Engineer: The target is the copper chaperone CopZ from Bacillales: MNETLKVQGMSCGHCVNAVESSVGGLQGVSSVKVDLEKGEVAVEYDTSKTSLDKIQETIEDQGYDVV

The starting minibinder is: SRRERIRLRFRLERRRAIRELRRAFPRHAAAIDGFVQVVHANPESVEIADVLRKEREVEDSVRARGEAHLLPELRRIFEEFRRKLERFLFLIRQ

The predicted pose of the binder on its target:
């Protein structure tokens, strides 16, 4: 499953590391790409192991807003 | 369950604290990430000393940018978080 999330509050390159590490560490996530300029997080994941809601919660736990 | 409610409450409190830090201190993301990593790694067994060390790293970042006037707000956020963390650790270790 491929989804792109709109994320606010990612203002610097260090935000990439926080999001990629936390989301990429979820079971079932195979790809995480952060586009700082667009404020987007593109994810590829296995719907039998995780969900978009879990991915959104993980991003929000890092202190960013998913819109 | 009681334990799951305690974990959920802390997760939300931690999320709010981190969000407040990032919004109030946008130029200190690297130091804030260090704090975030410590409070996420193993929250049920985290050492308060490790949290305090990361808090001081954020304070040092703020001072290094000449923003010492913001330290009272930074400390307020950290003090609120530590009260929540200490309550969480007390409750979860019962």
């Amino acid at each position: 499953m491929n989804e792109t999330l709109k994320v606010q509050g990612m203002s610097c390159g260090h935000c990439v590391n926080a999001v990629e590490s936390s989301v990429g560490g979820l079971q079932g996530v195979s790809s995480v790409k952060v586009d700082l300029e667009k404020g987007e997080v593109a994810v590829e994941y296995d719907t039998s192991k995780t969900s978009l809601d879990k991915i959104q919660e993980t991003i929000e736990d890092q202190g960013y807003d998913v819109v | 369950s009681r334990r799951e409610r305690i974990r959920l409450r802390f997760r939300l409190e931690r999320r709010r604290a981190i969000r407040e830090l990032r919004r109030a201190f946008p130029r200190h993301a690297a130091a804030i990430d260090g704090f975030v990593q410590v409070v996420h790694a193993n929250p049920e067994s985290v050492e308060i000393a490790d949290v305090l060390r990361k808090e001081r790293e954020v304070e040092d970042s703020v001072r290094a940018r000449g923003e010492a006037h913001l330290l009272p707000e930074l400390r307020r956020i950290f003090e609120e978080f530590r009260r929540k963390l200490e309550r969480f650790l007390f409750l979860i270790r019962q």

Analyst: All structures and outcomes here are computed predictions, untested by experiment.

Engineer: Binder Arg22, in helix 1, hydrogen-bonds to the target's Gln62 backbone and Tyr64, and rests against Gly63 and Tyr64. Is arginine 22 to glutamine predicted to weaken binding?

Analyst: Yes, predicted binding is far weaker, with no reliable bound arrangement. Glutamine can hydrogen-bond, but probably lacks the reach or charge needed here.

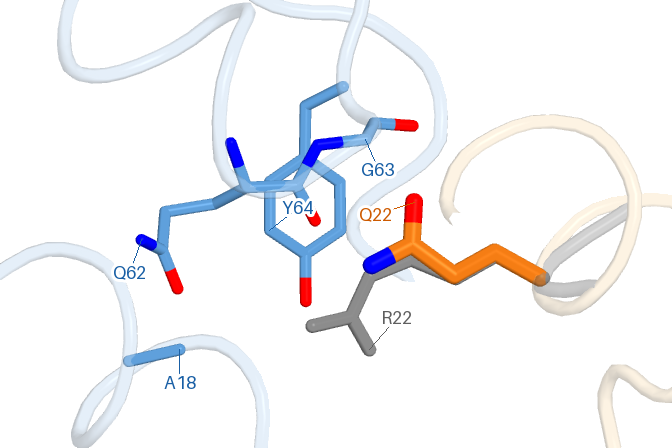
Arginine 22 to glutamine is overlaid on the parent's pose, with the old side chain gray, the new one orange, and target Ala18, Gln62, Gly63 and Tyr64 blue. These views use one predicted model apiece and draw its polar contacts as dashes; a bond that most other predictions lack is treated as absent in the text.

Engineer: Binder Arg23 forms a salt bridge with target Asp65. Does arginine 23 to histidine lose or gain predicted affinity?

Analyst: Neither, by prediction, so the parent sequence stays. Histidine makes no lasting contact, suggesting that this bridge is dispensable.

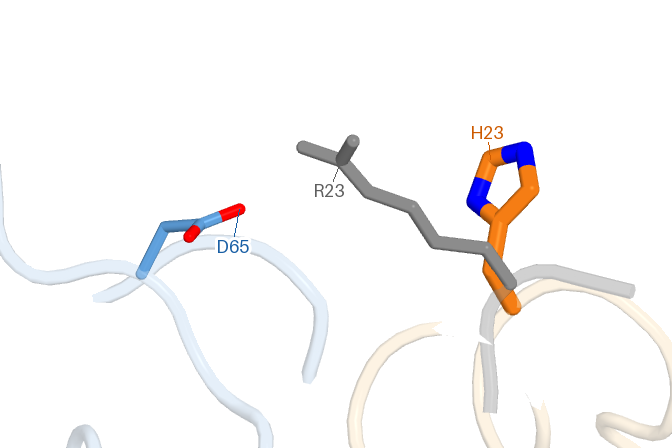
Arginine 23 to histidine is shown with target Asp65.

Engineer: Back to binder Arg22, which holds the target from Gln62 to Tyr64. True or false: arginine 22 to glutamate strengthens modelled binding.

Analyst: False; predicted binding gets far weaker, and the mutant cannot be placed with confidence. Glutamate cannot donate arginine's hydrogen bonds, and this acidic surface may repel it.

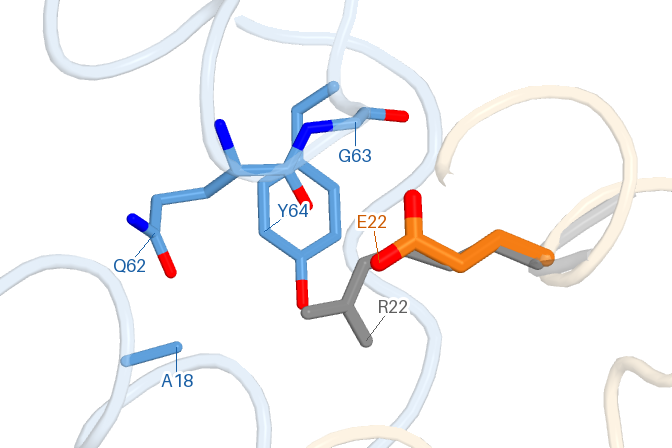
Arginine 22 to glutamate is overlaid on the parent's pose beside target Gln62, Gly63 and Tyr64.

Engineer: Binder Ala24, in helix 1, has no stable contact with the target. Does alanine 24 to isoleucine give better predicted affinity than the parent sequence has?

Analyst: No, computed affinity is about equal, and alanine stays. Isoleucine finds no partner either, although binder Ala29 now leans on target His14.

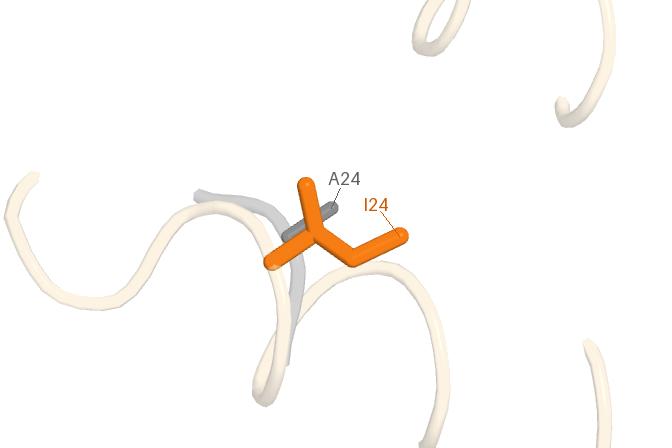
Alanine 24 to isoleucine is shown with no target residue close enough to draw.

Engineer: Binder Arg15, in helix 1, lies against target Glu60 and Asp61 and forms salt bridges with them. Is arginine 15 to lysine an upgrade or a downgrade?

Analyst: A predicted downgrade, with no dependable docking. Lysine keeps the charge, so arginine's broad guanidinium group probably matters for spanning the neighboring carboxylates.

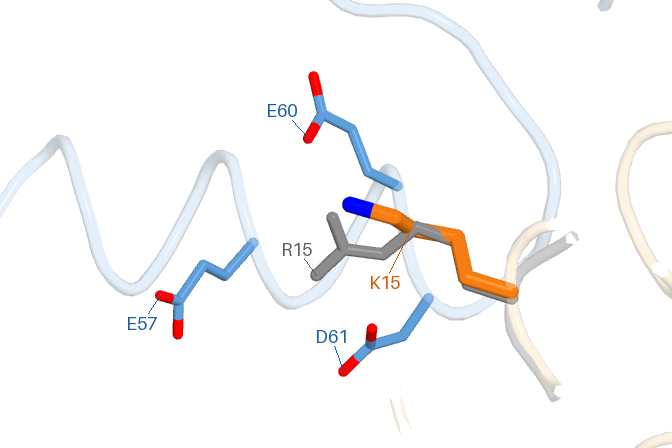
Arginine 15 to lysine is shown with target Glu57, Glu60 and Asp61.

Engineer: Binder Arg22 both touches and hydrogen-bonds to target Tyr64. Is the arginine 22 to phenylalanine mutant expected to bind less well than the parent sequence?

Analyst: Yes, it is expected to bind much less well, and its placement is uncertain. An aromatic ring apparently cannot substitute for a long, positively charged hydrogen-bond donor.

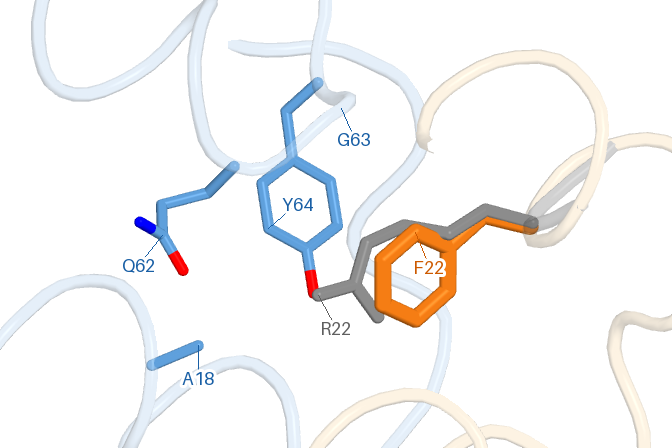
Arginine 22 to phenylalanine is overlaid on the parent's pose near target Gln62, Gly63 and Tyr64.

Engineer: Arginine 15 to threonine replaces the binder's link to target Glu60 and Asp61. Does that lose or gain computed affinity?

Analyst: It loses predicted affinity, and no trustworthy complex emerges. Threonine is neutral and probably too short to reach those acids.

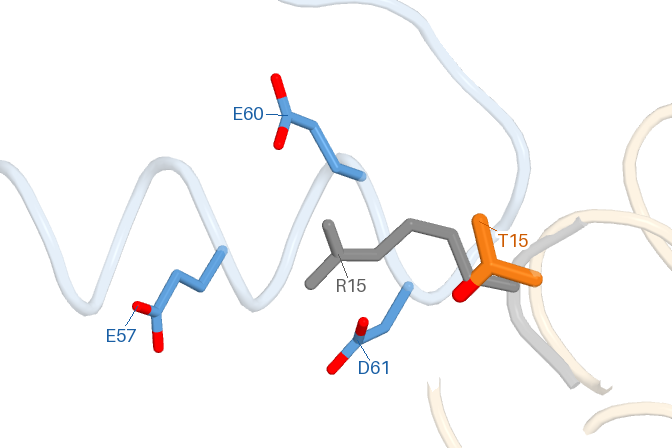
Arginine 15 to threonine is shown with target Glu57, Glu60 and Asp61.

Engineer: Binder Val58, in helix 3, makes no persistent target contact. True or false: valine 58 to isoleucine strengthens predicted binding.

Analyst: False; modelled binding is essentially unchanged. Isoleucine does not engage the target either. The starting design remains the parent sequence.

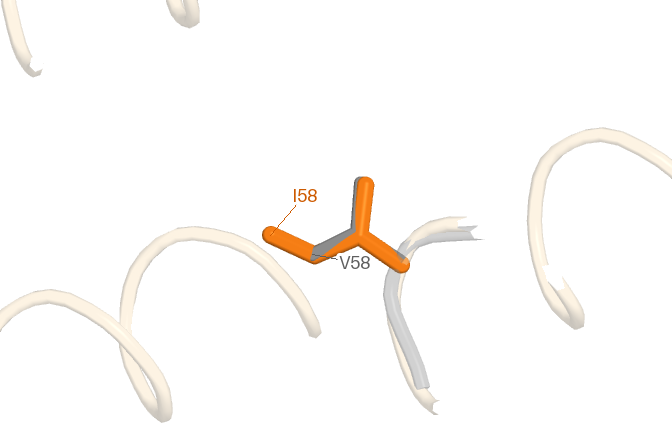
Valine 58 to isoleucine is shown with no target residue nearby.

Engineer: Binder Ala29, in helix 2, only grazes target Cys12 and His14. Does alanine 29 to glutamine give better computed affinity?

Analyst: Yes, better affinity is predicted, and this mutant becomes the parent sequence. Gln29 settles against target Cys12, its extra length presumably closing a gap.

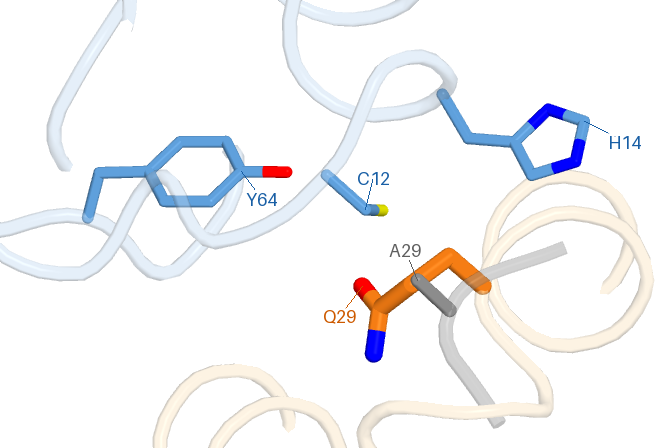
Alanine 29 to glutamine is shown with target Cys12, His14 and Tyr64.

Engineer: With binder Gln29 against target Cys12, is glutamine 29 to threonine an upgrade or a downgrade?

Analyst: A computed downgrade, so glutamine stays. Threonine touches target His14 and Cys15 instead. Like alanine, it may be too short to sit well against Cys12.

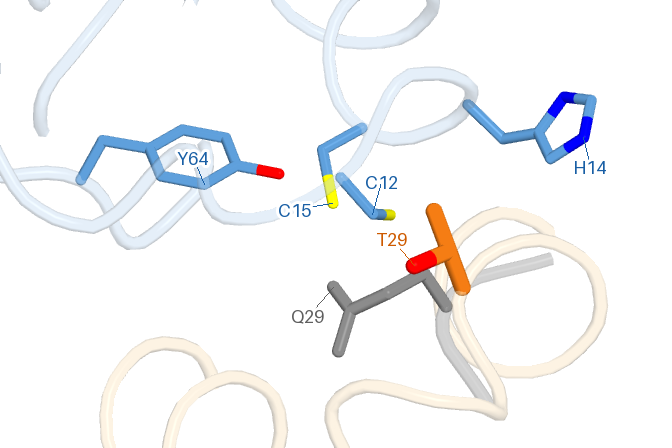
Glutamine 29 to threonine is shown with target Cys12, His14, Cys15 and Tyr64.

Engineer: Next door, binder Ala30 rests on target His14. Is alanine 30 to histidine predicted to weaken binding?

Analyst: No, comparable binding is expected, and alanine is retained. Histidine keeps the contact and adds a hydrogen bond to target His14, which may only repay the cost of shedding water.

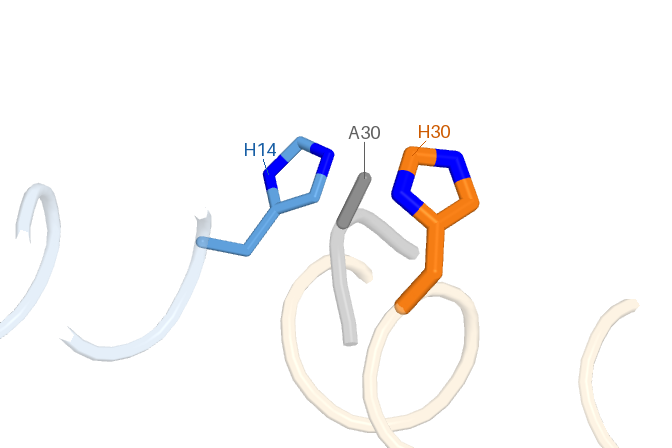
Alanine 30 to histidine is shown with target His14.

Engineer: Binder Arg23 still pairs with target Asp65. Does arginine 23 to aspartate lose or gain modelled affinity?

Analyst: It is expected to lose affinity. Aspartate holds no stable contact. Since histidine also gives up the bridge without a penalty, repulsion from target Asp65 is the likelier cause.

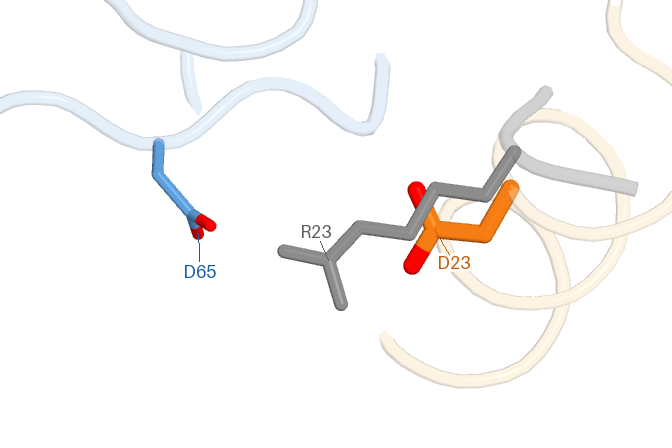
Arginine 23 to aspartate is shown with target Asp65.

Engineer: Binder Arg11, in helix 1, forms salt bridges with target Glu57 and Asp61 and lies against the latter, but sits near the target's positive Lys54. True or false: arginine 11 to tyrosine strengthens computed binding.

Analyst: False; predicted binding gets weaker. Tyrosine has no lasting hold on the target. The salt bridges apparently outweigh any repulsion from Lys54.

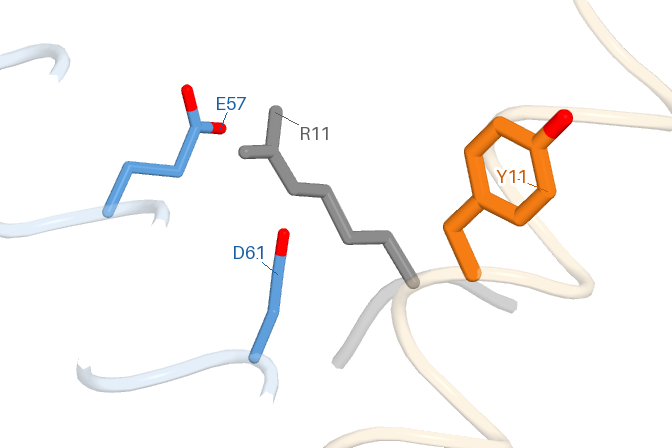
Arginine 11 to tyrosine is shown with target Glu57 and Asp61.

Engineer: Binder His40, in helix 2, presses on target Asp61 and hydrogen-bonds to its backbone. Does histidine 40 to asparagine give better predicted affinity?

Analyst: Yes, computed affinity is better, so Asn40 joins Gln29 in the parent sequence. It keeps the backbone bond without the packing. Binder Arg22 also loses touch with target Gly63, and binder Ala30 with target His14. The smaller amide may make the bond more comfortably, but the contacts do not explain the gain.

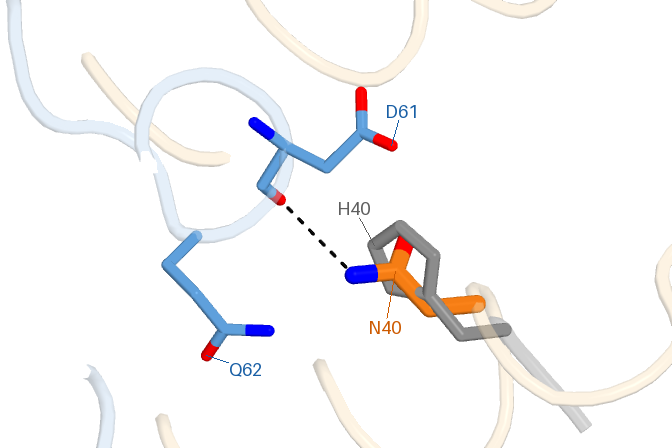
Histidine 40 to asparagine is shown with target Asp61 and Gln62.

Engineer: Binder Arg15 now rests on target Glu60 and still bridges Glu60 and Asp61. Is arginine 15 to tyrosine an upgrade or a downgrade?

Analyst: A predicted downgrade. Tyrosine lies against target Glu60 and Gly63 and hydrogen-bonds to Asp65. Binder Arg14 gains a salt bridge to target Asp61, while binder Arg22 and Ala30 regain their lost contacts. All that seems insufficient to replace Arg15's charge pairing.

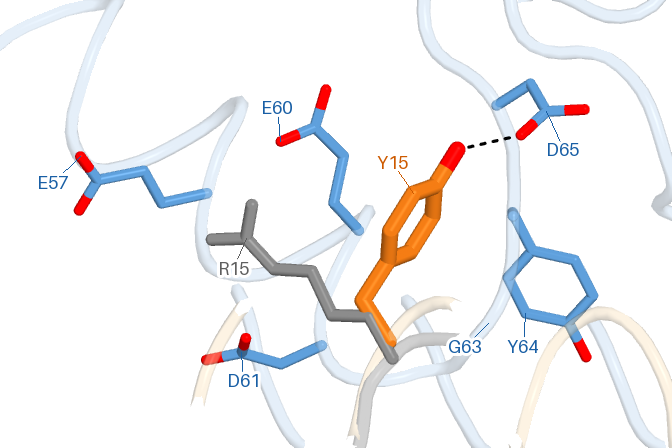
Arginine 15 to tyrosine is shown with target Glu60, Asp61, Gly63 and Asp65.

Engineer: Binder Asp33, in helix 2, just brushes target His14 and Ala18. Is aspartate 33 to glutamine expected to weaken binding?

Analyst: No; predicted binding is better, and the mutation is kept. Gln33 meets target Ala18 and hydrogen-bonds to Gln62, while binder Ala30 returns to target His14. Longer reach probably helps, as may removing a negative charge near an acidic target.

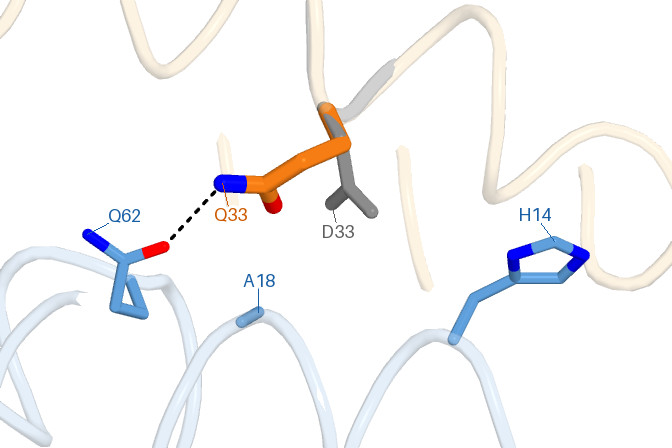
Aspartate 33 to glutamine is shown with target His14, Ala18 and Gln62.

Engineer: Which design ranks highest overall?

Analyst: The one carrying Gln29, Gln33 and Asn40, which has a confidently modelled interface and is predicted to bind far better than the start: SRRERIRLRFRLERRRAIRELRRAFPRHQAAIQGFVQVVNANPESVEIADVLRKEREVEDSVRARGEAHLLPELRRIFEEFRRKLERFLFLIRQ

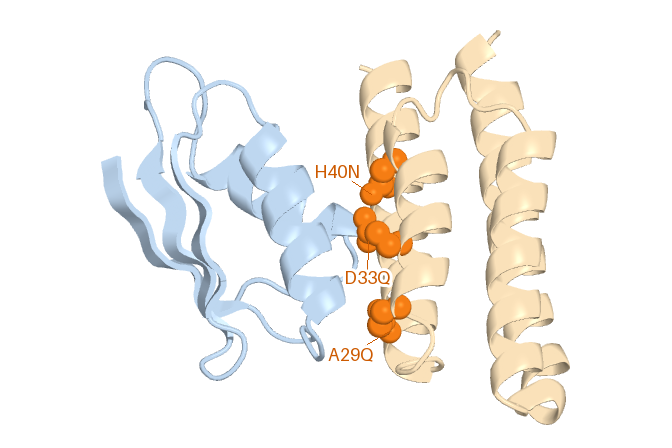
The final complex shows the target in pale blue and the binder in pale orange, with side chains that differ from the start as orange spheres.

Engineer: What does this target want from a binder?

Analyst: On binder helix 1, the predictions favor arginines: Arg11 and Arg15 for the target's acidic Glu57, Glu60 and Asp61, and above all Arg22 for its Gln62 backbone and Tyr64. Binder Ile18 and Arg19 cover target Gly63, and Arg19 pairs with target Asp65, though no mutant tests either position.

On helix 2, they favor neutral amides: long glutamines at 29 and 33 to reach target Cys12, His14, Ala18 and Gln62, and a compact asparagine at 40 for the target's Asp61 backbone. Alanine suffices at 30.

They disfavor replacing binder Arg11, Arg15 or Arg22, even with lysine at 15, as well as shortening Gln29 or placing a negative charge at 23. Larger hydrophobic residues at 24 and 58, which do not engage the target, bring no predicted benefit.